The target is the SIS (sugar isomerase) domain of glutamine--fructose-6-phosphate aminotransferase from Shouchella clausii. Its site is a largely hydrophobic helical surface, rich in leucine and bordered by a loop and part of a strand.

Target sequence: IARDYLSVTRNAFFIGRTADYFVALEGALKLKEISYIQAEGFAGGELKHGTIALIEDGTPVIALATQEHVNLSIRGNVQEVASRGAATAIISMEGLDQEGDAVVLPRVHELLTPLVSVIPTQLIAYYAALHRGCDVDKP

The starting design, an 89-residue helical minibinder: SELMRLVVEFFRLTQRQNRAYSRLFEVLSKGHRSAADEREIARLRREIRRIVDQQFATIARINAVAERLPGDEEIEEALELFIDMMRNQ

A model of the two together, with the target as the first chain:
């Protein structure tokens, strides 16, 4: 995922609501700390208030869709940015997954999903920094 | 409590993984890598894989404990502890 989506971009967005919001913010912060990528975390609805203008062809959008009560809303937000050319990847949970999801996590208690979802989020951040480092000097 | 101890264990595993990723990044970012550097990369990749296995094993234990609890209050406290630890690392 990180190699395919983040190697050529200046901006990246992480989307998550409720418990997934914390993980989205953590992922964005980690990516900014170890790379020059301008990474932001958002609750899905916030993309409609002007942030969507920052979506260019190939802009990576990583979405955490592990929460049942907002799953479809998050997927709607992903579809909207994809229609504008974003390179999207969805991290979902067993039972809420759909075909094409980039990562499907094992099901746990809903309040514990951040512990599971942080694992792929951290991996994405570090591999993105690696790809950036291969193209330029260290940050 | 048992839940809190397991959450601290998971956090410590996450810290170890972050350090392993950071070290891997440093070695992979060198413009010129020696044979010793390549051996270190291989070691780190194995360590990262082992830590992921341990993280999922600890999560399974955490989830089992959480399912036995009569309500969500302690689970919410454990999550708040994890979030706080991640922010202050």
């Amino acid at each position: 995922i990180a190699r395919d989506y983040l190697s050529v971009t200046r901006n990246a967005f992480f989307i998550g609501r409720t418990a997934d919001y914390f993980v989205a913010l953590e992922g964005a912060l980690k990516l900014k700390e170890i790379s020059y990528i301008q990474a932001e975390g958002f609750a899905g609805g916030e993309l409609k208030h002007g942030t969507i203008a920052l979506i260019e062809d190939g802009t990576p959008v990583i979405a955490l869709a592990t929460q049942e009560h907002v799953n479809l809303s998050i997927r709607g937000n992903v579809q909207e940015v994809a229609s504008r050319g974003a390179a999207t990847a969805i991290i979902s949970m067993e039972g809420l997954d759909q075909e094409g999801d980039a990562v499907v996590l094992p099901r746990v208690h809903e309040l514990l999903t951040p512990l599971v979802s942080v694992i792929p989020t951290q991996l994405i951040a570090y591999y993105a920094a690696l790809h950036r480092g291969c193209d330029v000097d260290k940050p | 409590s048992e839940l809190m101890r397991l959450v601290v264990e998971f956090f410590r595993l996450t810290q170890r993984q972050n350090r392993a990723y950071s070290r891997l990044f440093e070695v992979l970012s060198k413009g010129h890598r020696s044979a010793a550097d390549e051996r270190e990369i291989a070691r780190l990749r194995r360590e990262i894989r082992r830590i992921v296995d341990q993280q999922f094993a600890t999560i399974a234990r955490i989830n089992a404990v959480a399912e036995r609890l009569p309500g969500d209050e302690e689970i919410e406290e454990a999550l708040e502890l994890f979030i706080d630890m991640m922010r202050n690392q």

All structures and outcomes here are computed rather than measured, with each edit's effect inferred from the predicted interface. Each design is made from and compared with the baseline, the best design so far.

What happens with L28A and I75L, when binder L28 in helix 1 rests on target L130, and I75 in helix 3 meets target H109, L111 and L112? Predicted binding is unchanged, and the start remains the baseline. A28 only grazes L130, while L75 keeps isoleucine's partners, as might be expected of a similarly sized hydrophobic residue.

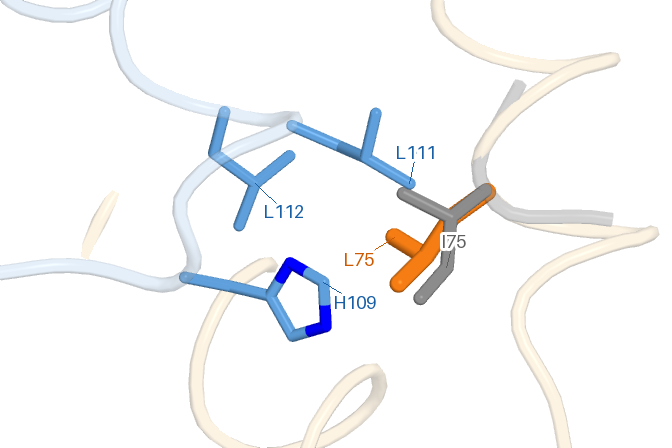
I75L beside target H109, L111 and L112, with the old side chain gray, the new one orange and target residues blue. Here and below, any dashes link polar atoms that lie close in one sampled model; the discussion ignores those that don't recur across predictions.

How does I75Y fare at that same spot, paired with E76I, which replaces a glutamate that just brushes target L111? The pair is predicted to be strongly deleterious and is dropped. No reliable bound arrangement emerges, so contacts cannot explain the loss. Tyrosine may be too bulky here, but E76I could also be responsible.

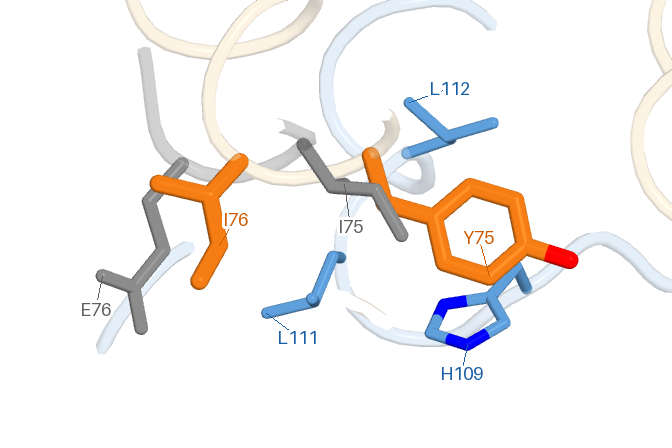
I75Y and E76I with target H109, L111 and L112.

What about Y21W and L28M in helix 1, where Y21 lies against target L123 and Y126, and L28 against L130? Predicted binding is improved, and both edits enter the baseline. W21 spans target Y126, Y127 and L130, M28 touches L130 and C134, and binder N18 gains a hydrogen bond to Y126. Better coverage of this hydrophobic patch may account for the gain, though this design cannot separate the edits.

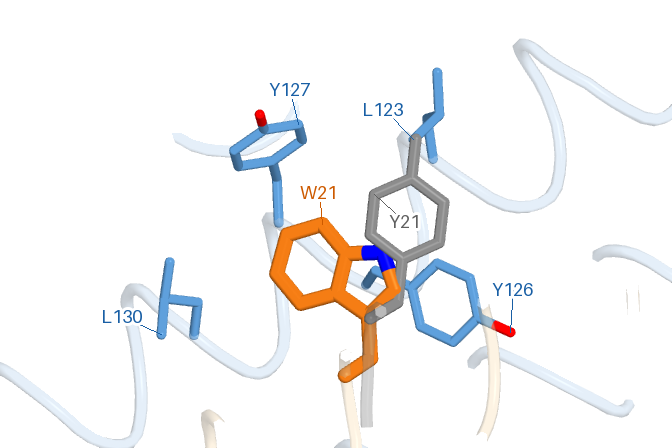
Y21W among target L123, Y126, Y127 and L130.

Does it matter if M28Q makes the contact with target L130 and C134 polar, while K30Y changes a binder loop residue with no lasting target contact? The combination is predicted to be neutral and is not kept. Q28 still touches L130 but leaves C134, suggesting that the latter contact is dispensable.

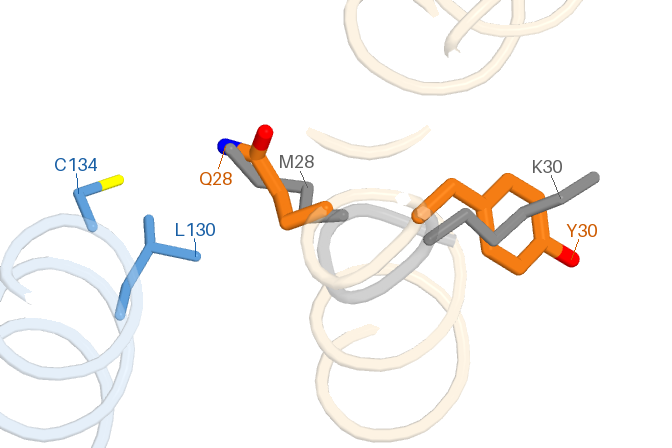
M28Q and K30Y with target L130 and C134.

What if L24F and F25L swap helix 1 neighbors, both touching target L130, with F25 also covering Y126 and A129? The baseline stands, as predicted binding is unchanged. F24 stays on L130, and L25 holds A129 and L130 but gives up Y126. The swap probably preserves enough hydrophobic surface.

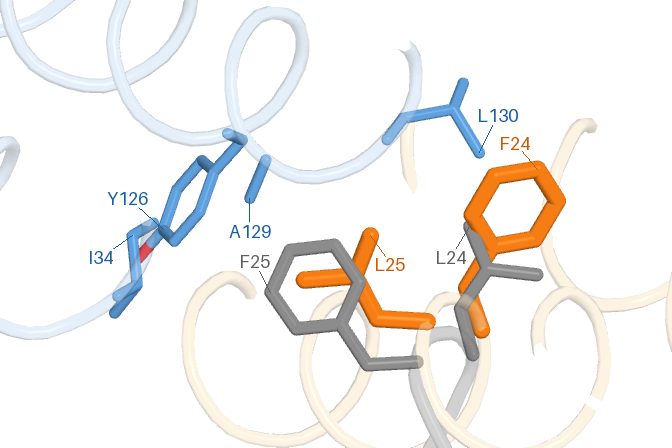
L24F and F25L near target Y126, A129 and L130.

What does W21L do alone, replacing the binder's large ring on target Y126, Y127 and L130? It is predicted to be neutral, and tryptophan stays. L21 settles against target Q122, L123 and Y126, and its backbone hydrogen bonds to Y126 as binder N18 loses its own bond. A smaller hydrophobic residue can apparently find compensating contacts.

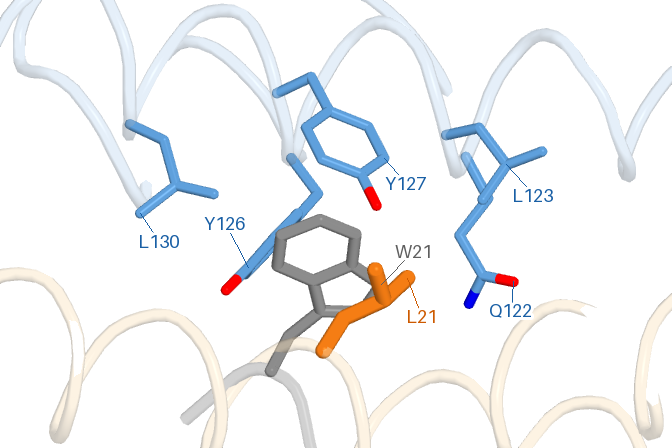
W21L among target Q122, L123, Y126, Y127 and L130.

And if W21I replaces that ring while I75P alters the helix 3 contact with target H109, L111 and L112? Predicted binding holds steady, and neither edit is retained. I21 meets target I34, Q122, A125 and Y126, while P75 keeps H109 and L111. Proline usually disrupts helices, but may be tolerated because it sits near the beginning of this one.

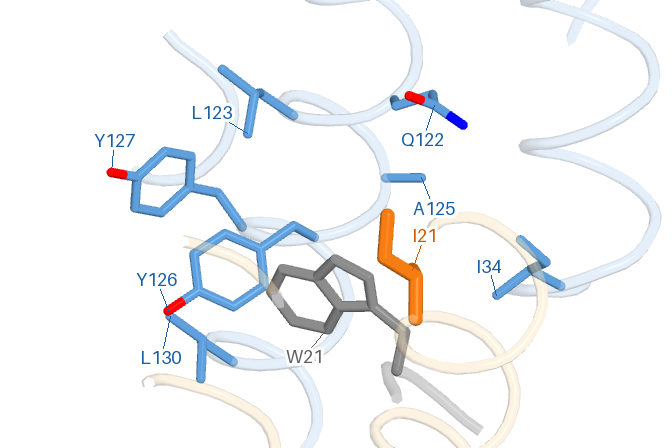
W21I with nearby target residues, including I34, Q122, A125 and Y126.

What follows from M28L, which restores leucine where the binder's methionine touches target L130 and C134? The reversal is predicted to be neutral, so M28 remains. L28 makes only faint contact with L130. Because this design differs from the start by Y21W alone, that edit probably supplies most of the earlier gain.

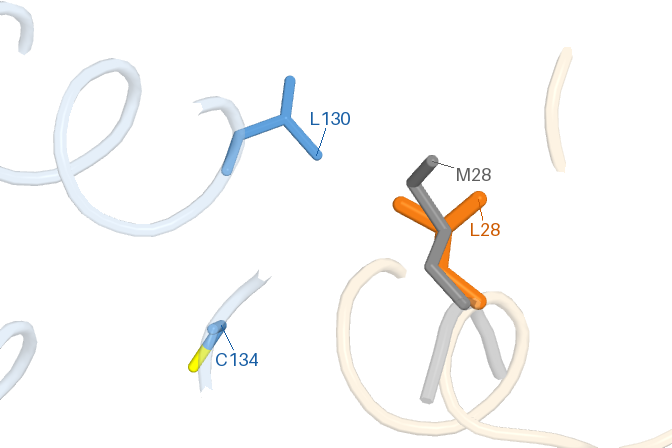
M28L beside target L130 and C134.

How does the interface respond to F10H, in place of a helix 1 phenylalanine nestled against target L115, V118 and I119? Predicted binding is slightly improved, making this the baseline. H10 still touches L115 and I119 and adds a hydrogen bond to the L115 backbone. Histidine may suit the spot by offering both a flat ring and a polar partner for the main chain.

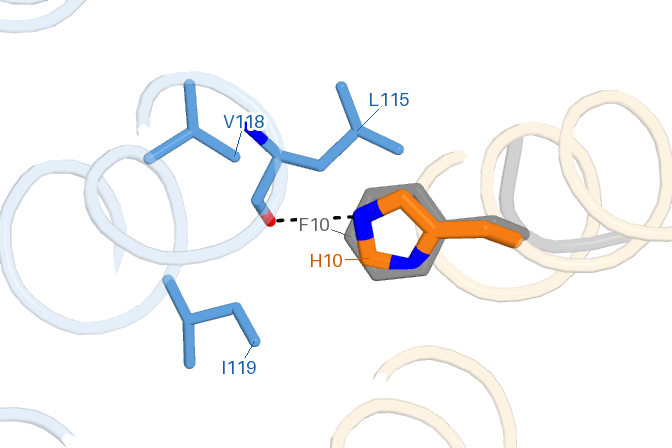
F10H against target L115, V118 and I119.

What comes of I59A and I62A in helix 2, where I59 contacts target V116, and I62 contacts L112 and L115? Together they are predicted to be slightly beneficial, and both carry forward. A59 sits against L115, while A62 hardly reaches its old partners. Binder V52 and F56 gain contacts with target I119 and V116 respectively, so the smaller side chains may let the helix settle differently.

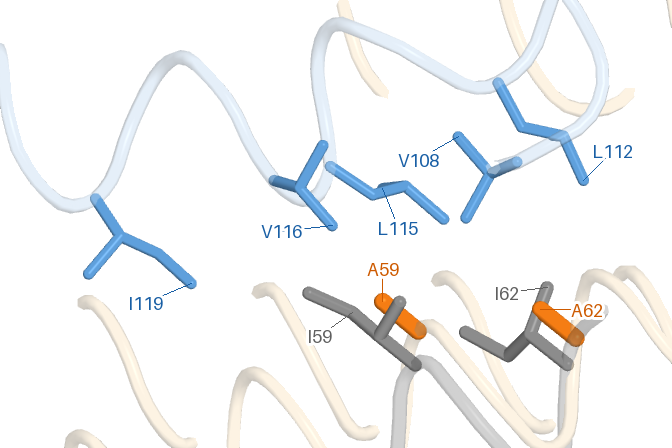
I59A and I62A facing target L112, L115, V116 and I119.

What is the effect of H10I and F25K, replacing the binder histidine bonded to target L115 and the ring over target Y126, A129 and L130? Predicted binding is reduced, and the baseline holds. I10 touches L115 without the hydrogen bond. K25 extends along target L130 and G133 through V136, bonding to the C134 backbone, while binder D72 loses its bond to target H109. The missing bonds or the charge on a hydrophobic patch could each contribute.

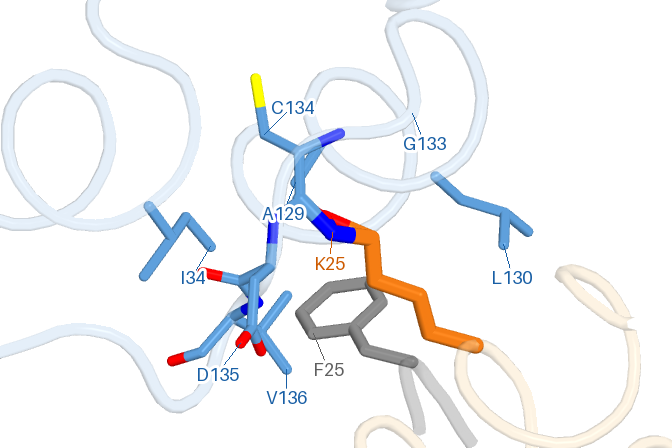
F25K with target A129, L130 and G133 through V136.

How about F82W, which enlarges a helix 3 ring lying on target P114 and L115? The edit is predicted to be slightly beneficial and joins the baseline. W82 keeps those partners and also reaches target F22 and V118. Its broader ring likely bridges neighboring hydrophobic surfaces more fully.

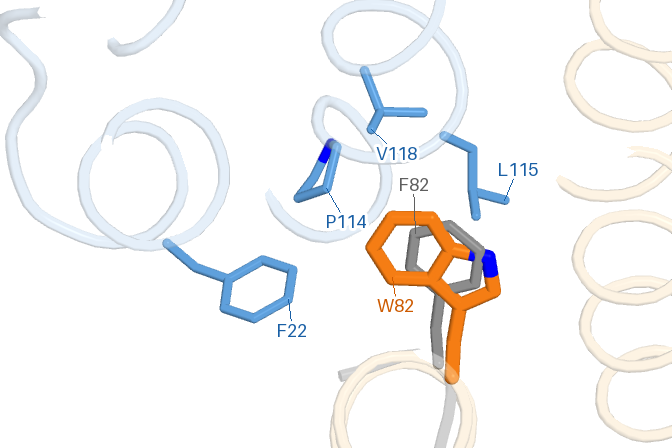
F82W among target F22, P114, L115 and V118.

Where do Q17Y and F25L lead, given that both original helix 1 residues touch target Y126, and F25 also meets A129 and L130? Predicted binding is slightly reduced, so both are set aside. Y17 bonds to the backbone of target Q122, L25 moves to target E33, and binder W21 leaves Y127 and gains E33 and I34. The binder appears to shift, and since F25L is tolerated alongside L24F, the cost may lie in Q17Y or in this pairing.

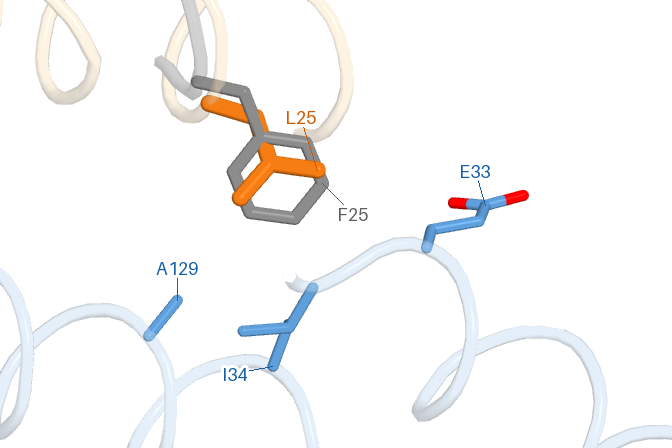
F25L near target E33, I34 and A129, with the old binder laid onto the new pose.

Does I83L make a difference where helix 3 leans on target F22? Predicted binding is unchanged, and isoleucine stays. L83 touches the same ring, suggesting that either branching pattern fits.

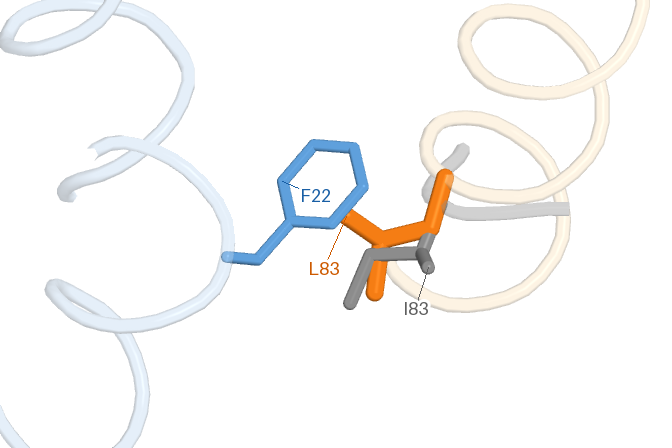
I83L beside target F22.

What do R45M and Q55E do in helix 2, where R45 skims target Y127 and L130, and Q55 rests on I119? They are predicted to be neutral and are not adopted. M45 lies against Y127 and E55 stays on I119. The contacts do not explain why the added packing brings no gain.

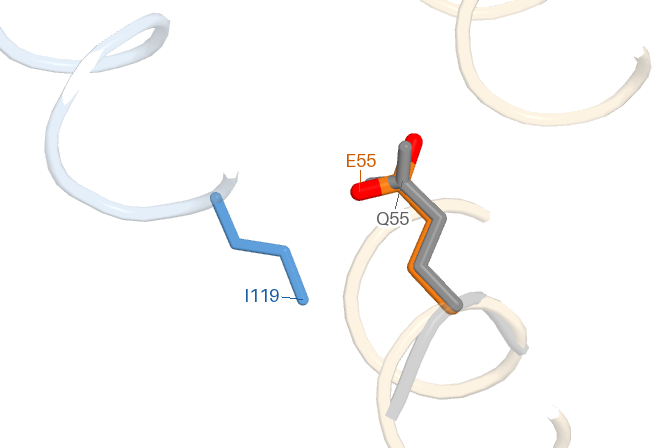
Q55E beside target I119.

The best design overall carries F10H, Y21W, L28M, I59A, I62A and F82W. Its predicted binding is greatly improved over the start, although confidence in the modelled interface is moderate.

Its sequence: SELMRLVVEHFRLTQRQNRAWSRLFEVMSKGHRSAADEREIARLRREIRRIVDQQFATAARANAVAERLPGDEEIEEALELWIDMMRNQ

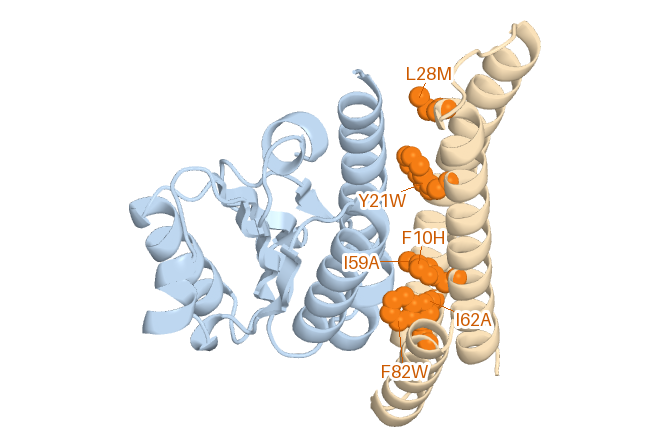
The final complex, with the target pale blue, the binder pale orange and side chains that differ from the start as orange spheres.

The predictions favor a binder that covers two hydrophobic patches. Around target Y126 and L130, binder position 21 does well with tryptophan, and smaller nonpolar residues perform similarly. Position 25 suits phenylalanine, or leucine when paired with F24, while position 28 is permissive. Around target L115, the preferences are histidine at binder position 10 for a backbone hydrogen bond, tryptophan at 82 to reach target F22 and V118, and alanines at 59 and 62, assessed only together.

Hydrophobic binder residues at 52, 56, 75, 79, 83 and 86 extend the modelled interface, and N18, N63 and D72 supply hydrogen bonds, though of these only 75 and 83 are varied. The predictions disfavor I75Y with E76I most strongly, then H10I with F25K, and mildly Q17Y with F25L. Each warning applies to the pair, since none of those edits is assessed alone.